# Nanobody designs against a RidA family protein

The target was a RidA family protein from Alphaproteobacteria.

Target sequence: MPDDERVKALFTEWGFSDAVVTGDTVYLSGVVAALRPGETDLKLAYTRAMDRLGIILGRAGVTWDDVVEMTTYHTDIPGQMPTFKEVKHLYVKAPFPAWTAIGITRLVPDNGITEIKLVAKLPKKKDGSGTP

Starting nanobody, numbered sequentially along the chain: QVQLQESGGGLVEAGGSLRLSCLGSGLIGSLDGMGWFRQAPGKEREFVASIELLDGSTNYADSVKGRFTISRDNAKNTVYLQMSSLKPEDTAVYYCAGFPFIENTVWGQGTQVTVSS

Here is the predicted structure of the unmutated complex.
């Protein structure tokens, strides 16, 4: 079976999409950064999650520069935020999106550390507003 | 559900090579990555290698770098571990792992690798 059909079965079972485009706005489902068995380096979990978000953004026709809002849900803000900020700066550049960060009890996978939710805007077509 | 089935284990002389396979079935589209772990008698299960299914990037434990290669077959739901320059210290049960982006890690039942002098 093609990989696309297998991914569709997953979305049907859980009842969600990677991203939804409505009008000029792209709503991404949250992506969980999770440590794998034996991992202690939070950078690995964050880098995987940010890379996955980049792929989803690209499929929707946007980039990190088009992100207008970021919400992050952390299981341990004091222990996680310094590393999250370091990794985030590799992907998110000025001008920065609106950002909300909050603490939570847990995420769906047991070793989830942060869930990252994005909203982006499709680029406007270039118009002649600056020419005539 | 994702199910994982390892194969390719066996007895091999030191310095030899062996290729392990891991076939995934079920909801394999739920996986962000796959990897190999191993457990020698009396020891804890340890990381060997992993591959990211989205971009193909790989990671290796220091003890196997330059000797083991993880790869995948894009047409099949199969991940391989090519093991070369095998040492007696590589003797272990090798477990395939799948890393779902929604759920907890999924494990295969393991395949024995024995490296003799």

All structures and outcomes here were computed, and none was tested by experiment.

## CDR2 and CDR3 around target Arg36

The first design made S50E in CDR2, where the binder's Ser50 had no stable contact with the target. It ranked higher than the starting nanobody and became the baseline. Glu50 formed a salt bridge with target Arg36, which already paired with binder Glu52. The added attraction probably outweighed any repulsion from nearby target Glu39.

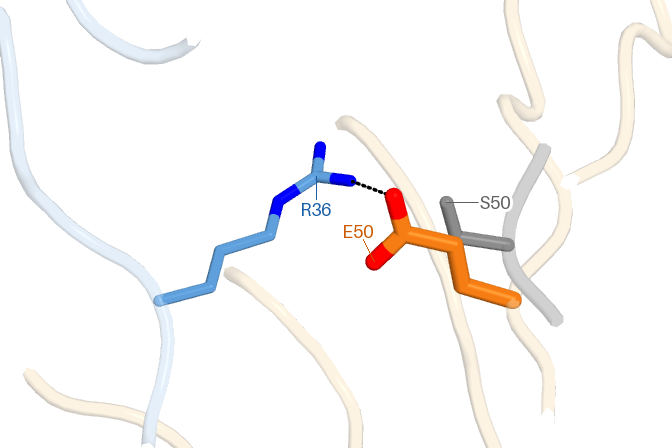
S50E beside target Arg36, with the old side chain in gray, the new one in orange and target residues in blue. In every panel, a dashed line is a polar contact in that particular model; the text counts only contacts that most of the models share.

E50Y/F99W replaced that glutamate along with CDR3 Phe99, which lay against target Arg36 and Pro37. The design scored far below the baseline. No reliable binding pose emerged, so the loss of charge could not be separated from the bulk of two larger rings.

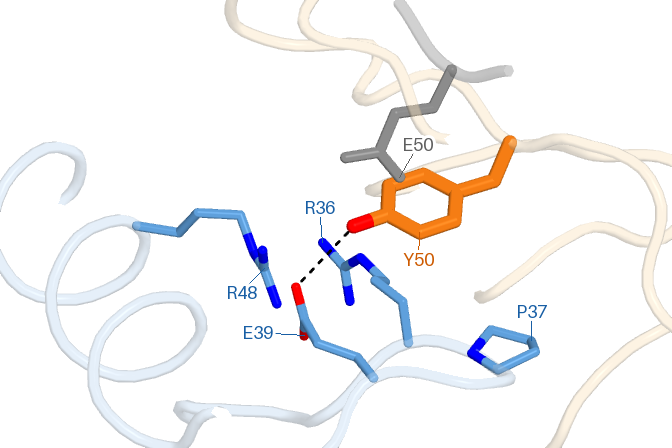
E50Y with target Arg36, Pro37, Glu39 and Arg48.

In E52W/N104Y, the residues exchanged were CDR2 Glu52, the other partner of target Arg36, and CDR3 Asn104, which hydrogen-bonded to the side chain and backbone of target Asp110. The pair was predicted to be highly damaging. The nanobody could not be placed with confidence, perhaps because large aromatics reproduced neither polar interaction.

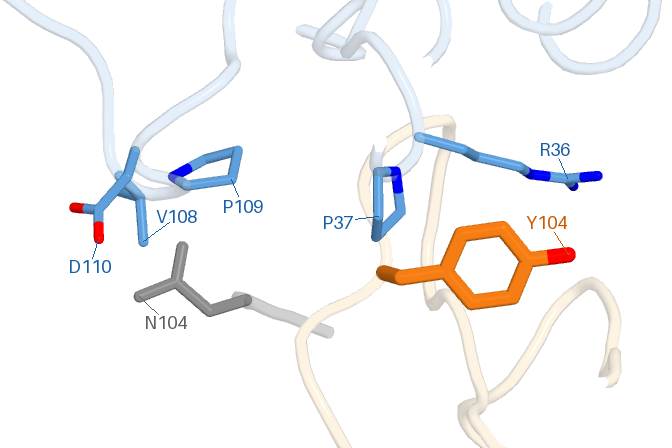
N104Y laid onto the earlier design's pose, near target Val108, Pro109 and Asp110.

E50Y was next made alone, again removing the salt bridge from Glu50 to target Arg36. The modelled interface deteriorated sharply. Tyr50 rested against target Arg36 and Pro37, but the pose shifted. Binder Gln1 gained a hydrogen bond to target Glu13, and binder Leu31 and Asp32 engaged target Arg6. Meanwhile, binder Phe99 left target Arg36, and Asn104 lost its hydrogen bonds to target Asp110. A ring at position 50 appeared to be a poor substitute for a carboxylate.

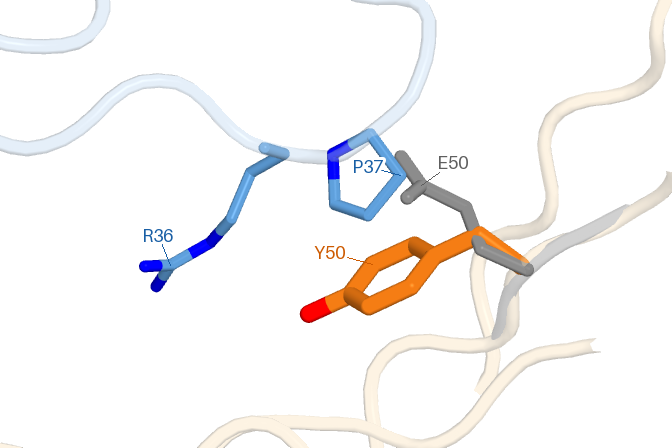
E50Y with target Arg36 and Pro37, the old binder laid onto the new pose.

L54I/F99D altered CDR2 Leu54, which touched target Ile55, and removed the Phe99 ring from target Arg36 and Pro37. This design ranked far lower. It yielded no dependable pose and thus no contacts to interpret, although an aspartate would offer little nonpolar surface to a proline.

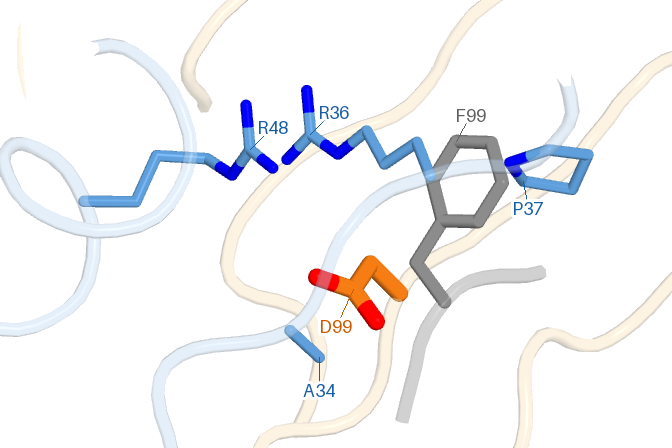
F99D among target Ala34, Arg36, Pro37 and Arg48.

F99N changed only the residue covering target Arg36 and Pro37. It was predicted to destabilize the complex. Asn99 still reached the arginine but no longer the proline, suggesting that the ring had mattered for its ability to span both.

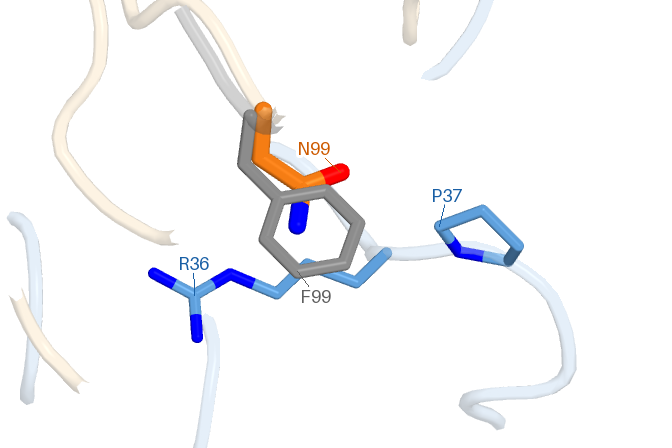
F99N beside target Arg36 and Pro37.

## CDR1 and CDR3 near target Arg6 and Arg52

G29A added a methyl group in CDR1, where Gly29 only grazed target Arg6 and Val7. The edit was predicted to be tolerated, with no clear gain, and was not kept. Ala29 made contact with target Arg6, while binder Glu103 came close to the like-charged target Glu13. These changes may have been minor or may have offset each other.

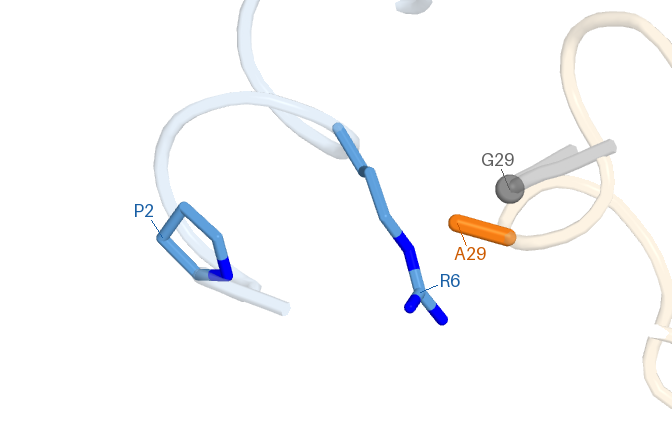
G29A near target Pro2 and Arg6.

F99Y/F101Y added hydroxyls to two CDR3 rings: Phe99, over target Arg36 and Pro37, and Phe101, against target Leu10 and Arg52. The design scored about level with the baseline, which stayed in place. Both tyrosines kept those contacts, and Tyr101 also reached target Phe16. Preserving the rings probably preserved the packing.

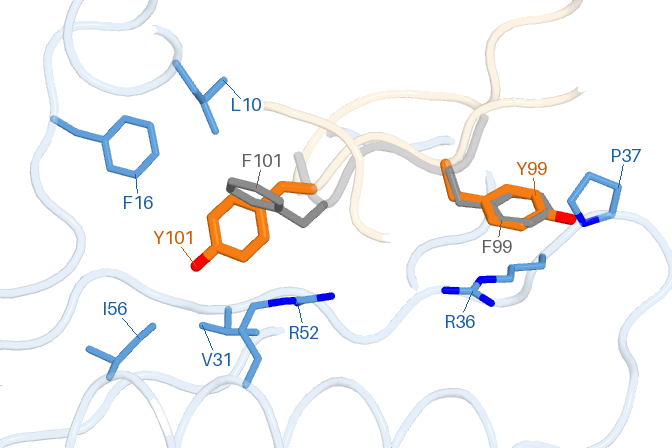
F99Y/F101Y with target Leu10, Phe16, Arg36, Pro37 and Arg52.

D32Y/F101N replaced two neighbors of target Arg52: CDR1 Asp32, which formed a salt bridge with it, and Phe101, which also touched target Leu10. A large deterioration of the modelled interface followed. Tyr32 leaned on target Arg52 and hydrogen-bonded to target Asp18, and Asn101 bonded to the backbone of target Gly30 and Val32. Binder Leu27 lost target Ala9, and Phe99 lost target Pro37. The new hydrogen bonds apparently did not repay the lost packing and charge pairing.

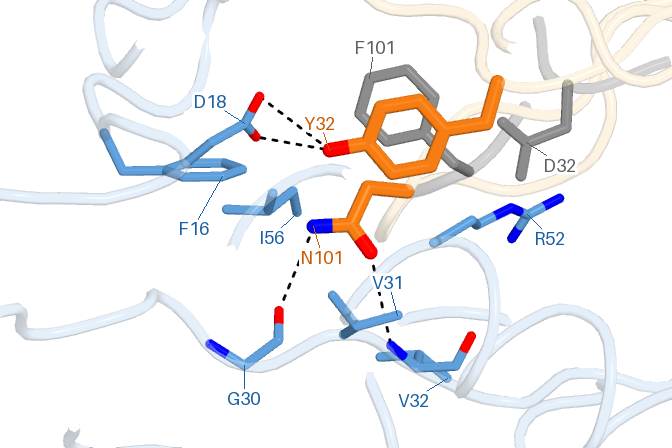
D32Y/F101N with target Asp18, Gly30, Val32 and Arg52.

S57A/F101R changed CDR2 Ser57, which had no lasting target contact, and Phe101, the ring against target Leu10 and Arg52. The pair was predicted to be advantageous, and both edits entered the baseline. Arg101 retained the ring's contacts and added a salt bridge to target Asp18, despite lying near the positive charge of target Arg52. Binder Ile102 gained contact with target Val108, and Glu103 approached target Glu13. Ala57 remained out of contact, which made the arginine the likelier contributor, although it was never tested alone.

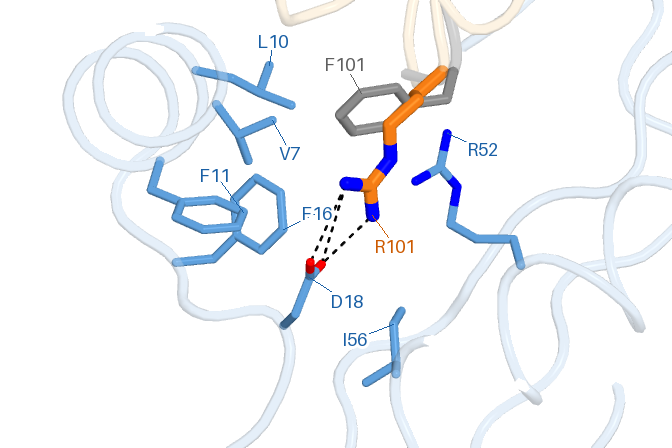
F101R with target Leu10, Phe16, Asp18 and Arg52.

With D32S/N104Y, the binder gave up Asp32, paired with target Arg52, and Asn104, hydrogen-bonded to target Asp110. The result ranked far below the baseline. Ser32 formed a hydrogen bond to target Arg36, and binder Leu27 picked up target Leu10. Tyr104 still touched target Asp110 but made no hydrogen bonds to it. Either the lost salt bridge or the lost hydrogen bonds could have been responsible.

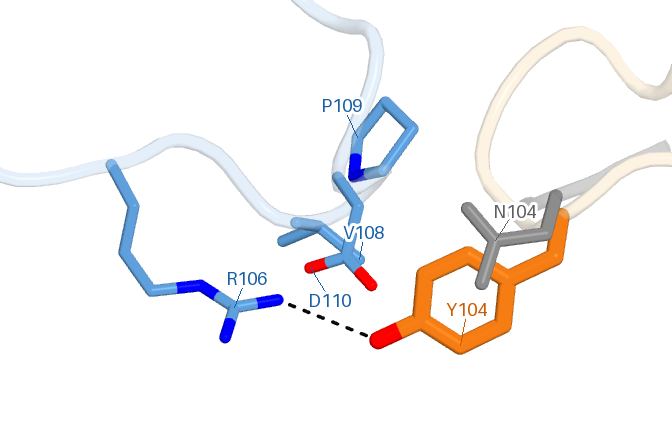
N104Y beside target Arg106, Val108, Pro109 and Asp110.

D32S/L53F again removed the salt bridge to target Arg52, this time alongside an edit of CDR2 Leu53, which had no regular target contact. The design scored above the baseline and replaced it. Ser32 again hydrogen-bonded to target Arg36, and Phe53 made no stable contact. Binder Leu54 gained target Asp51, Ile102 lost target Leu10, and Glu103 moved away from target Glu13. The contacts did not establish which edit helped. Because serine was acceptable here, N104Y became the likelier cause of the preceding loss.

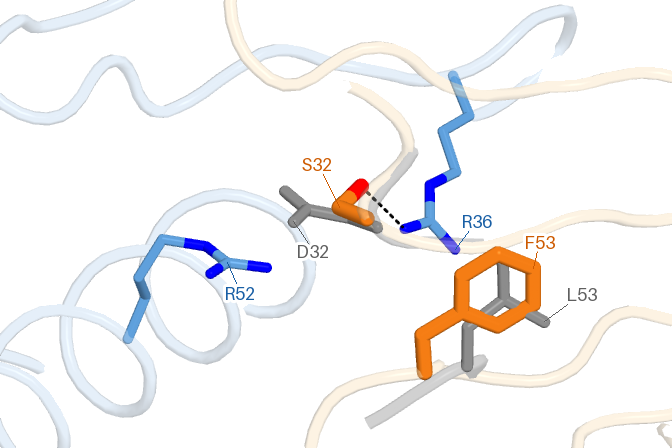
D32S/L53F with target Arg36 and Arg52.

## The CDR loops along the target helices

E50S/R101I removed the salt bridges from Glu50 to target Arg36 and from Arg101 to target Asp18. It was predicted to destabilize the complex severely. Ser50 scarcely reached the arginine, while Ile101 kept contact with target Leu10 and Arg52. Binder Ile102 regained target Leu10, but Leu27 lost target Glu13, and the backbone of framework Asn74 lost a hydrogen bond to target Arg6. Nonpolar contact seemed unable to replace the charge pairs.

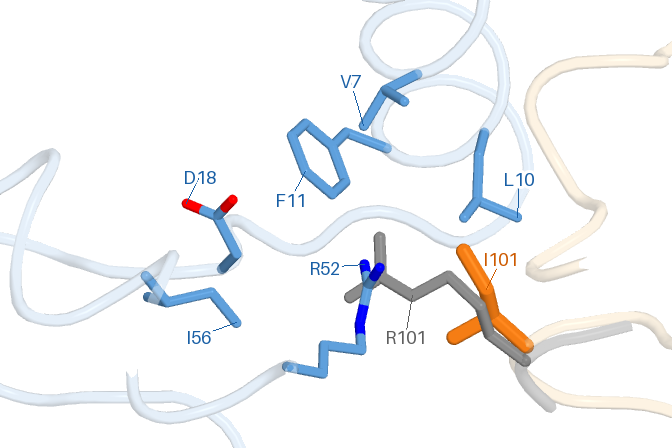
R101I with target Leu10, Asp18 and Arg52.

G29W/F99Y enlarged Gly29, which lightly brushed target Arg6, Val7 and Leu10, and Phe99, which covered target Arg36 and Pro37. The design ranked lower. Tyr99 preserved its contacts, but Trp29 found no stable partner. Binder Asn74 and Asn77 lost their hydrogen bonds to target Arg6, and Leu27 lost target Glu13. Since tyrosine at position 99 had been tolerated in an earlier pair, the bulky tryptophan probably disturbed the fit along this helix.

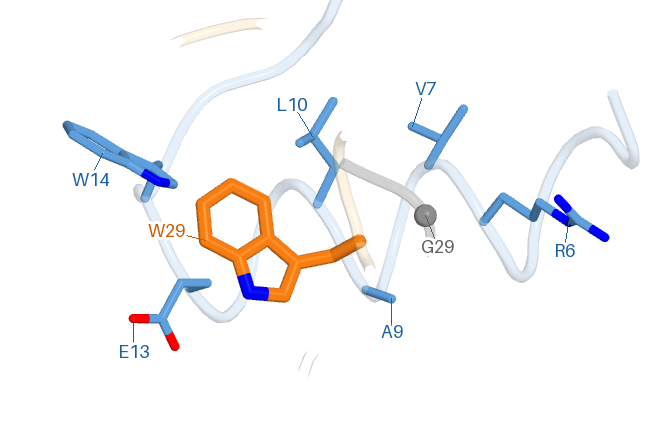
G29W beside target Arg6, Val7, Leu10 and Glu13.

F99Q/R101A took the ring away from target Arg36 and Pro37 and shortened the arginine that reached target Leu10, Asp18 and Arg52. The modelled interface deteriorated greatly, and no credible pose was found. Weakening both CDR3 contact sites at once was a plausible cause, but their shares could not be assigned.

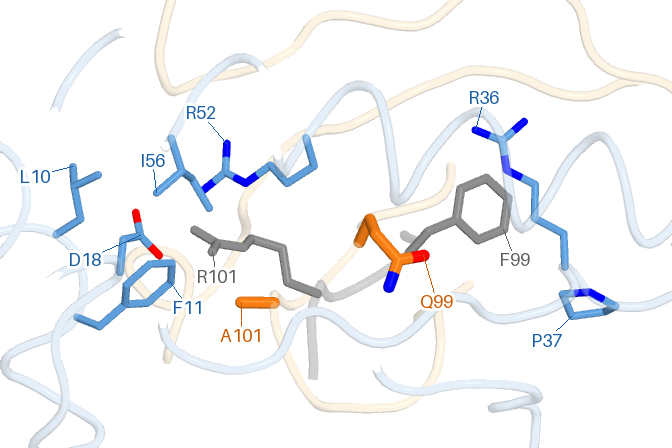
F99Q/R101A with target Leu10, Asp18, Arg36, Pro37 and Arg52.

L54I/R101V replaced Leu54, by then against target Asp51, Arg52 and Ile55, and Arg101, the partner of target Asp18. This combination was predicted to be very damaging. Ile54 lost target Asp51, and Val101 retained only target Arg52. Binder Glu103 gained a hydrogen bond to target Trp14, but Asn74 lost its bond to target Arg6. Valine was probably too short to reach target Leu10, and it had no charge to offer target Asp18.

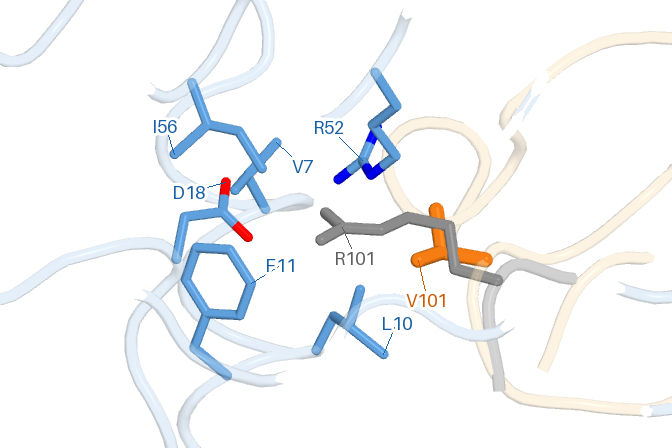
R101V with target Leu10, Asp18 and Arg52.

I102L/E103L edited CDR3 Ile102, nestled against target Trp14, Phe16 and Val108, and Glu103, which lay along target Trp14. It scored below the baseline. Leu102 kept both aromatic contacts but lost the valine, and Leu103 stayed on the tryptophan. Leucine's different branching may have fitted less well, though the loss of the glutamate could also have contributed.

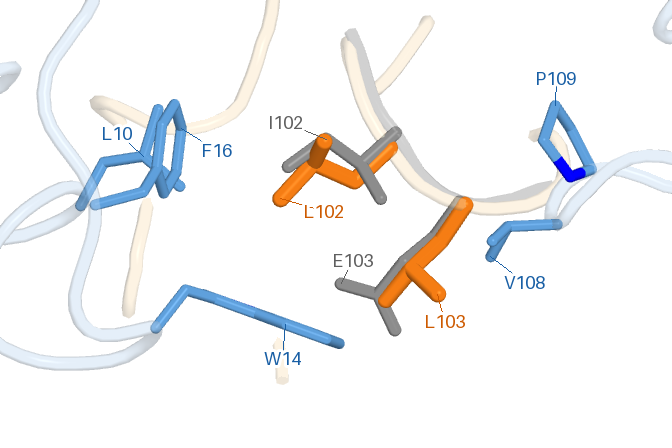
I102L/E103L with target Trp14, Phe16 and Val108.

L54Y/I102L changed Leu54, on target Asp51, Arg52 and Ile55, together with Ile102, on target Trp14, Phe16 and Val108. The design ranked lower than the baseline. Tyr54 hydrogen-bonded to target Asp51 and kept Ile55 but lost Arg52. Leu102 again missed target Val108, which supported a preference for isoleucine without proving it.

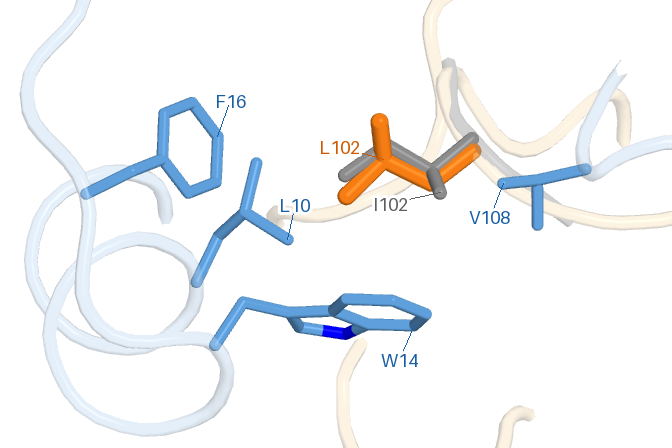
I102L with target Leu10, Trp14, Phe16 and Val108.

## The complete interface

The best design carried D32S/S50E/L53F/S57A/F101R. It ranked far higher than the starting nanobody, and its interface was predicted with confidence.

Final sequence: QVQLQESGGGLVEAGGSLRLSCLGSGLIGSLSGMGWFRQAPGKEREFVAEIEFLDGATNYADSVKGRFTISRDNAKNTVYLQMSSLKPEDTAVYYCAGFPRIENTVWGQGTQVTVSS

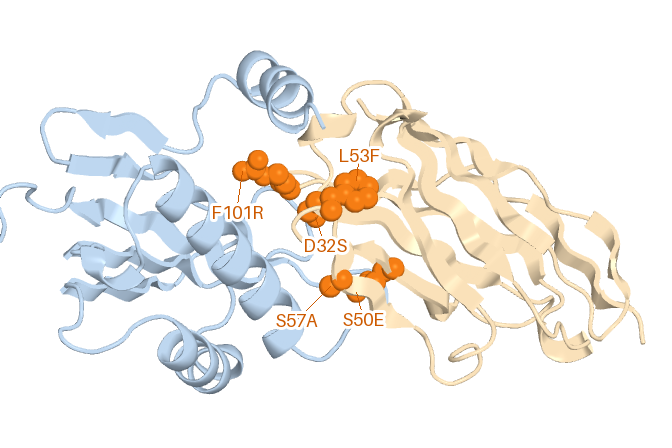
The whole final complex, with the target in pale blue, the binder in pale orange and side chains that differ from the start as orange spheres.

The predictions favored a binder that surrounded target Arg36 with carboxylates at positions 50 and 52, joined in the best design by a hydrogen bond from Ser32. Glu50 had the clearest support, from edits made alone. Position 99 suited a phenylalanine or tyrosine ring spanning target Arg36 and Pro37, with framework Phe37 and Trp107 also covering the proline. Position 101 suited a large side chain reaching target Leu10 and Arg52, preferably an arginine that also paired with target Asp18.

Evidence from paired edits further favored keeping binder Leu54 against target Ile55, Ile102 among target Trp14, Phe16 and Val108, and Asn104 hydrogen-bonded to target Asp110. The predictions argued against tyrosine at position 50 and nonaromatic polar residues at 99. Less directly, they also disfavored shorter, uncharged side chains at 101 and bulky aromatics at 29, 52 and 104.